Mutational analysis of a minibinder against a Pedobacter DUF5004 domain-containing protein

The starting design was a 64-residue minibinder with an acidic N-terminal loop and two helices, modelled against a DUF5004 domain-containing protein from Pedobacter. All structures were computed rather than measured, and every effect on binding is a prediction drawn from them.

Target sequence: MKKLKYIIFLLVVLSAAACKKDQLKDIGEPRKVVNAMKGNWTLNSVIQVDEYAKDKLFPFTAVDLTGLYPYRETKLTLNTTEDNKPATFNISFGNSPKFLKTTQGNWTVDNYDTPQTMTLTNGTTTDQISLGKYGLLDQGELLLSVKKYQVGSDGKKTLVLSNNYYFKKAN

Starting design: MEEEEEDEDYMSLEDFKDRREELEDLMKKAKKKNLDPQEQKAKIEVIERKLIRIDKMEKEFKKQ

In the binder's loop, D9 and M11 formed backbone hydrogen bonds with target Y149, strand-fashion. The first helix ran past target K148, Q48, L65 and L68, and the second met target F60, D50, Y52 and V160. Each trial was made from, and compared with, the best design so far, termed the reference. Mutations always refer to the binder.

Trial 1 introduced M57L in the second helix, where methionine lay against target V160 and shared a backbone hydrogen bond with target Q150. The predicted effect on target engagement was a reduction, and the reference stood. Leucine kept these contacts and leaned on Q150, while binder Y10 lost touch with that residue. The shorter, branched side chain may have fitted less well, although the contacts gave no clear cause.

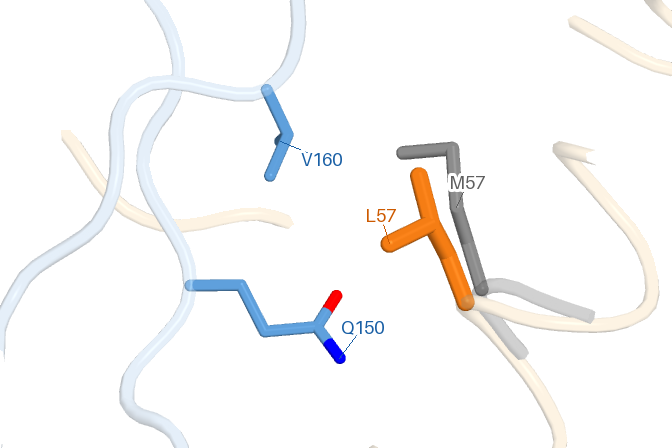
M57L beside target Q150 and V160, with the old side chain in gray, the new in orange and target residues in blue. Each close-up shows one of several predicted models, with close polar atoms joined by dashes; the text follows the consensus of the predictions, so the two can differ.

Trial 2 combined E8A/K29R. In the loop, E8 had formed a salt bridge with target K101; in the first helix, K29 had hydrogen-bonded to the backbone of target G67. With these mutations, binding was expected to be far poorer, and they were dropped. The variant could not be placed reliably on the target. Alanine cannot form a salt bridge, but the loss could not be assigned to either mutation.

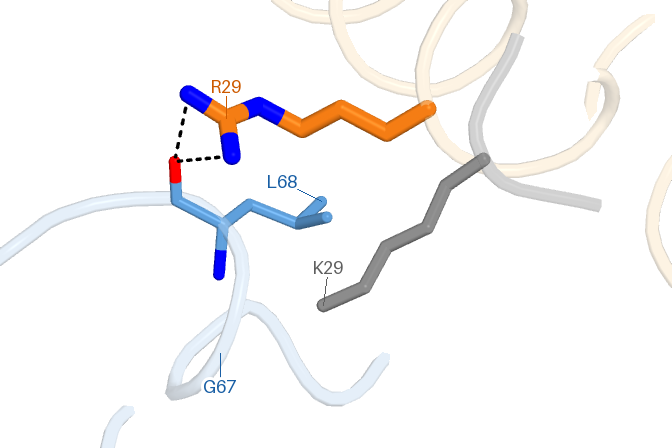
K29R with target G67 and L68.

Trial 3 made F16L/R19K in the first helix. F16 had only grazed target Q150, whereas R19 had hydrogen-bonded to target Q48 and rested against target L161. For predicted binding, the pair was very harmful and was discarded. No dependable binding mode emerged. Lysine keeps the charge but lacks arginine's broad hydrogen-bonding head, and F16 may have supported the binder's own fold.

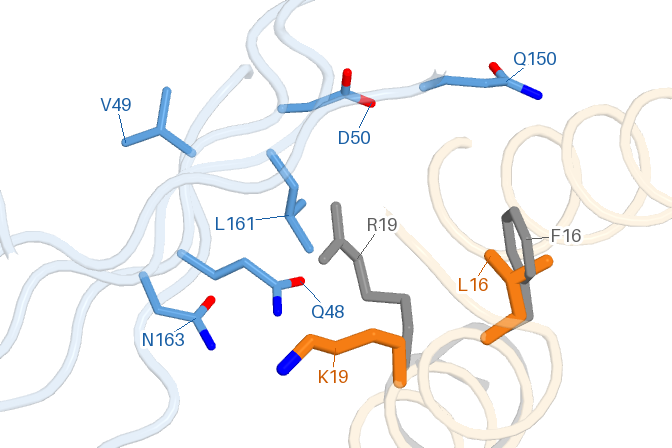
F16L/R19K near target Q48, D50, Q150 and L161.

Trial 4 tested E22I in the first helix, where glutamate had hydrogen-bonded to target Q48 while lying against target L65 and L68. The variant was predicted to enhance affinity and became the reference. Isoleucine contacted L65, and binder R19 and K50 gained salt bridges with target D50, although binder D9 and Y10 lost some contacts. A nonpolar side chain probably suited this leucine patch better, and removing a negative charge may have freed R19 to pair with D50.

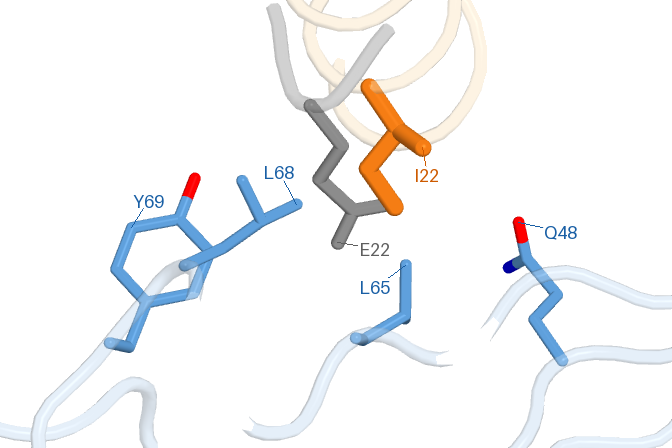
E22I with target Q48, L65, L68 and Y69.

Trial 5 made D15G in the first helix, where aspartate lay against target K148 in a salt bridge. Modelled engagement fell sharply, and D15 was retained. The position of the variant on the target was uncertain. Glycine removes the charge pair and also tends to destabilize helices, so either effect could have been responsible.

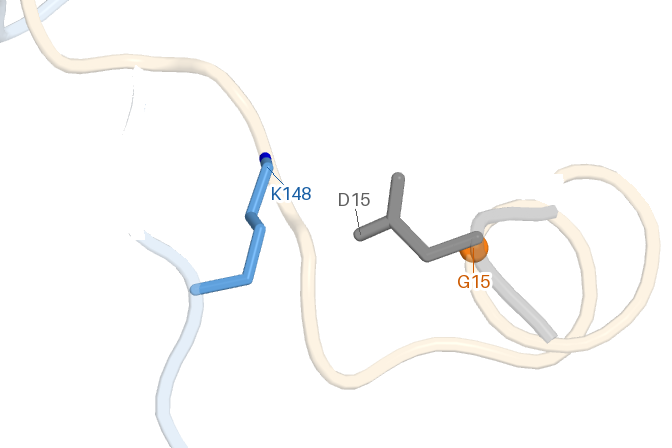
D15G near target K148, with the variant laid onto the earlier design's pose.

Trial 6 combined E8M/D15E. In the current reference, E8 lay along target Y149 and K157 and formed a salt bridge with the latter, while D15 paired with target K148. Binding was predicted to be much poorer, and neither mutation was kept. M8 preserved the packing but not the salt bridge, and E15 still paired with K148. The lost charge at position 8 was a plausible cause, though strain from the longer acid at position 15 could not be excluded.

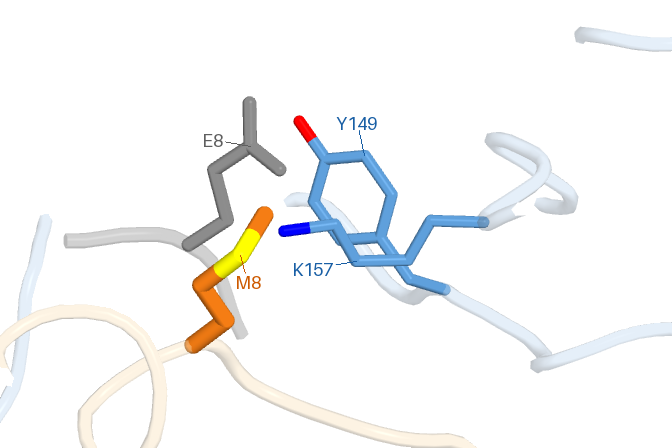
E8M with target Y149 and K157.

Trial 7 made D18F/K43R, in the first and second helices respectively, where neither original residue had a persistent target contact. The pair was beneficial for computed binding and joined E22I in the reference. F18 settled against target L65, Y69 and P97, whereas R43 remained clear of the target. The ring presumably extended the hydrophobic contact beside binder I22, although it was not tested alone.

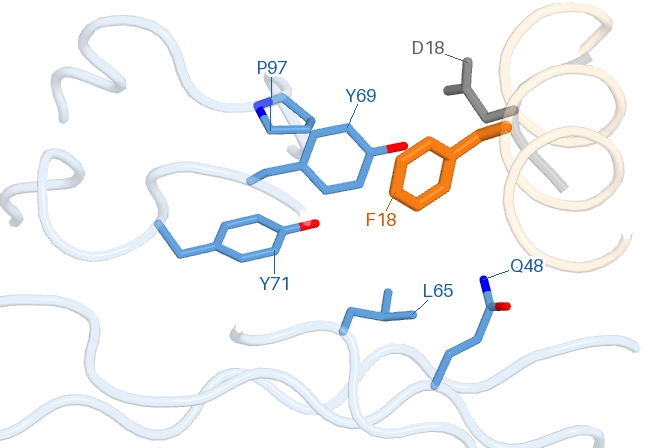
D18F with target Q48, L65, Y69, Y71 and P97.

Trial 8 combined D9E/D15N. D9 had touched target K148 and hydrogen-bonded, backbone to backbone, with target Y149; D15 had formed its salt bridge with K148. The variant was predicted to lower affinity greatly and was set aside. The model found no convincing placement. Asparagine is nearly the shape of aspartate but uncharged, suggesting that charge mattered at position 15, though D9E may have contributed.

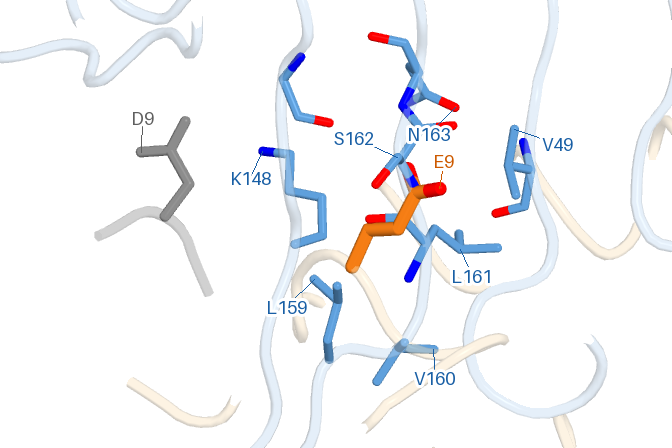
D9E near target K148, V160 and L161, with the variant laid onto the earlier design's pose.

Trial 9 made E21D/K50R. In the first helix, E21 had brushed target Y69; in the second, K50 had paired with target D50 and hydrogen-bonded to the backbone of target F60. Predicted engagement was comparable to that of the reference, which was left unchanged. D21 had no lasting contact, while R50 kept the lysine's interactions and also reached the backbone of target P59. Either basic residue appeared to serve here.

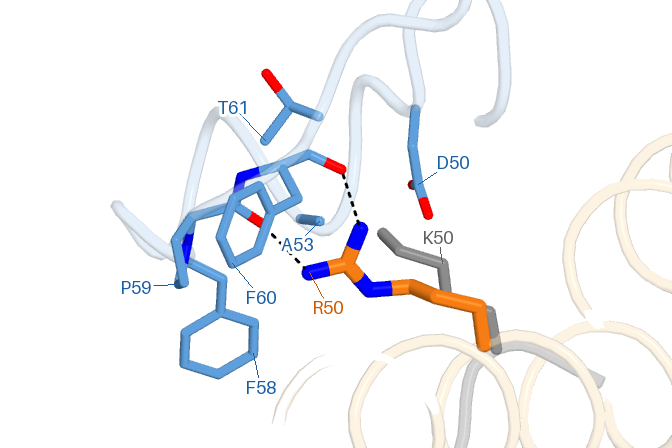
K50R with target D50, F58, P59 and F60.

Trial 10 combined F18E/R53L. F18 had covered target L65, Y69 and P97, and R53, in the second helix, had lain against target Y52 and formed a salt bridge with target D50. Binding was expected to be far weaker, so the reference stood. E18 only skimmed Y69, and L53 met target Y52 and A53 but could not pair with D50. Binder K50 also lost its bridge to D50, while binder R49 gained contact with target F58. Hydrophobic cover and charge pairing were lost together, and both probably contributed.

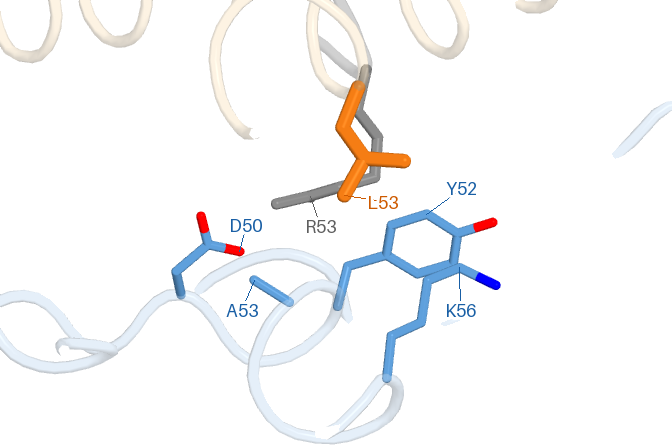
R53L with target D50, Y52, A53 and K56.

Trial 11 made A42F/M57F in the second helix. A42 had made no consistent contact, and M57 had engaged target V160 and Q150. For predicted binding, the pair was beneficial, and both were carried forward. F42 lay against target P59 and F60, and binder R43 now reached F60 as well. F57 kept the methionine's contacts and added target Q150 and Y52 as side-chain neighbours. Leucine had not reached Y52 in trial 1, so the larger, flat ring may have filled the site better, but the gain could not be divided between the mutations.

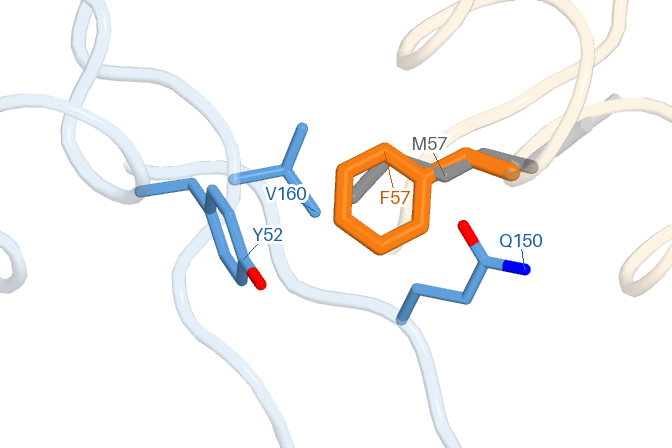
M57F with target Y52, Q150 and V160.

Trial 12 tested Y10Q in the loop, where tyrosine rested on target Y149, V151 and K157. The variant was predicted to leave affinity about the same and was not adopted. Glutamine touched only V151, and binder M11 lost contact with target V160. The ring's packing apparently added little, perhaps because the neighbouring backbone hydrogen bonds held the loop.

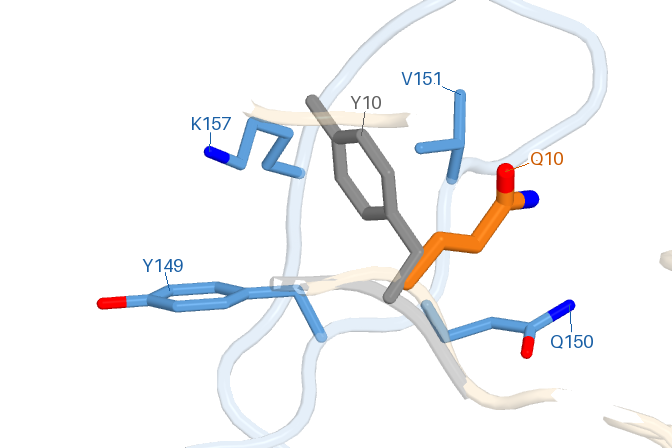
Y10Q with target Y149, Q150, V151 and K157.

Trial 13 combined F16S/R19H. F16 had been marginally in contact with target Q150, while R19 had engaged target Q48, D50 and L161. Computed engagement was greatly reduced, and the pair was rejected. S16 was clear of the target, and H19 kept only L161. Binder F57 lost its hold on target Y52, Q150 and V160, which a new salt bridge from binder D9 to target K157 did not offset. Histidine, shorter and mostly neutral, was probably a poor partner for D50, and losing F16 may have loosened the helices. As in trial 3, the two positions were not separated.

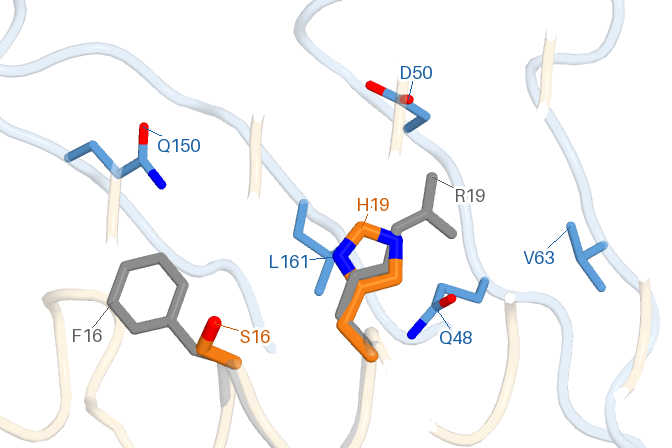
F16S/R19H with target Q48, D50, V63, Q150 and L161.

Trial 14 paired Y10Q/F61Y. Y10 had contacted target Y149, V151 and K157, and F61, in the second helix, had lightly touched target Q150. Binding was expected to be comparable, and the reference was kept. Q10 again met only V151, and Y61 stayed at the margin of Q150. Given trial 12, the added hydroxyl seemed to make little difference.

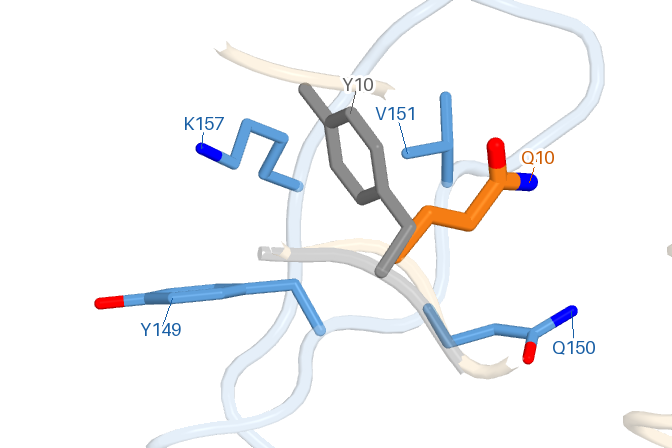
Y10Q with target Y149, Q150, V151 and K157.

Trial 15 made E2D/Q64L at the two ends of the binder. E2 had no regular target contact, whereas Q64 had hydrogen-bonded to the backbone of target V151. The pair was harmful to modelled binding and was not kept. D2 remained unengaged and L64 scarcely reached V151, although binder D9 gained a salt bridge with target K148. The lost hydrogen bond, which a leucine side chain cannot supply, was the likelier cause.

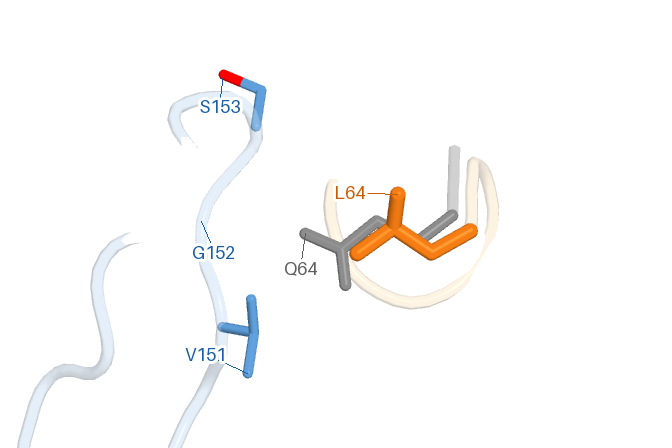
Q64L with target V151, G152 and S153.

Trial 16 combined F18W/I22K in the first helix, where F18 lay on target L65 and Y69 and I22 on target V63 and L65. The variant was predicted to lower affinity markedly and was discarded. Its orientation on the target could not be established. Lysine brought charge to a nonpolar patch and tryptophan may have been too bulky, but neither was examined alone.

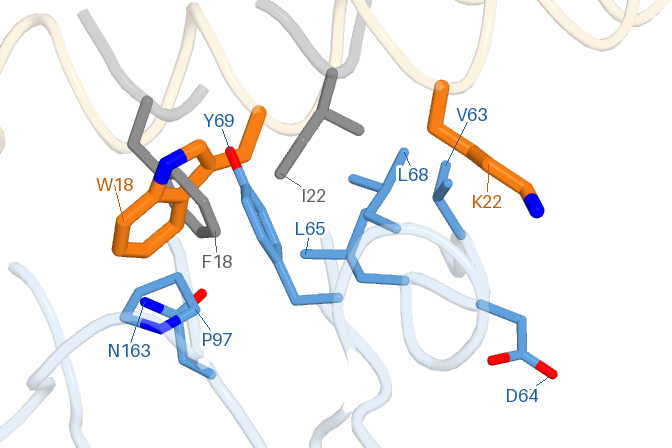
F18W/I22K near target V63, L65, L68, Y69 and P97.

The best design overall was that of trial 11, carrying D18F/E22I/A42F/K43R/M57F. Its interface was modelled with confidence, and it was predicted to bind far better than the starting design.

Final design: MEEEEEDEDYMSLEDFKFRREILEDLMKKAKKKNLDPQEQKFRIEVIERKLIRIDKFEKEFKKQ

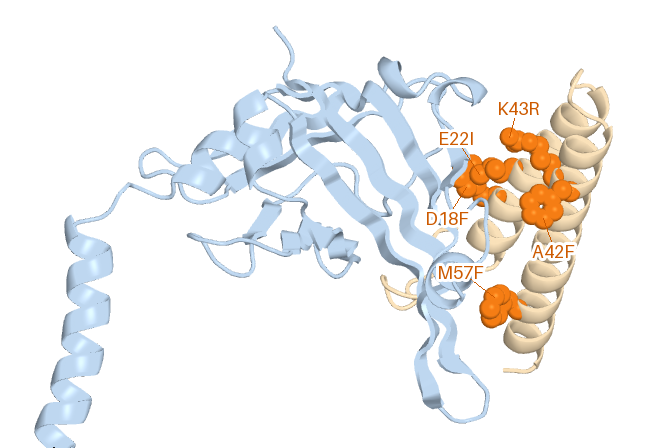
The final complex, with the target in pale blue, the binder in pale orange and side chains that differ from the start as orange spheres.

Overall, the predictions favored hydrophobic side chains around a polar centre. On the binder, F18 and I22 covered the target's V63/L65/Y69 patch, F42 met target P59 and F60, and F57 lay between target Y52, Q150 and V160. Only I22 was shown to help on its own. At the centre, the models favored binder R19, a basic residue at position 50 and R53, all facing target D50. They also favored binder D15 opposite target K148, the backbone pairing of binder D9 and M11 with target Y149, and a hydrogen-bonding side chain at binder position 64.

Binder positions 10, 21 and 61 tolerated the substitutions tried. The predictions argued against glycine at 15 and leucine at 57. With less certainty, because the mutations came in pairs, they also argued against charge at 18 or 22, removing the acid at 8, and replacing F16, R19 or R53.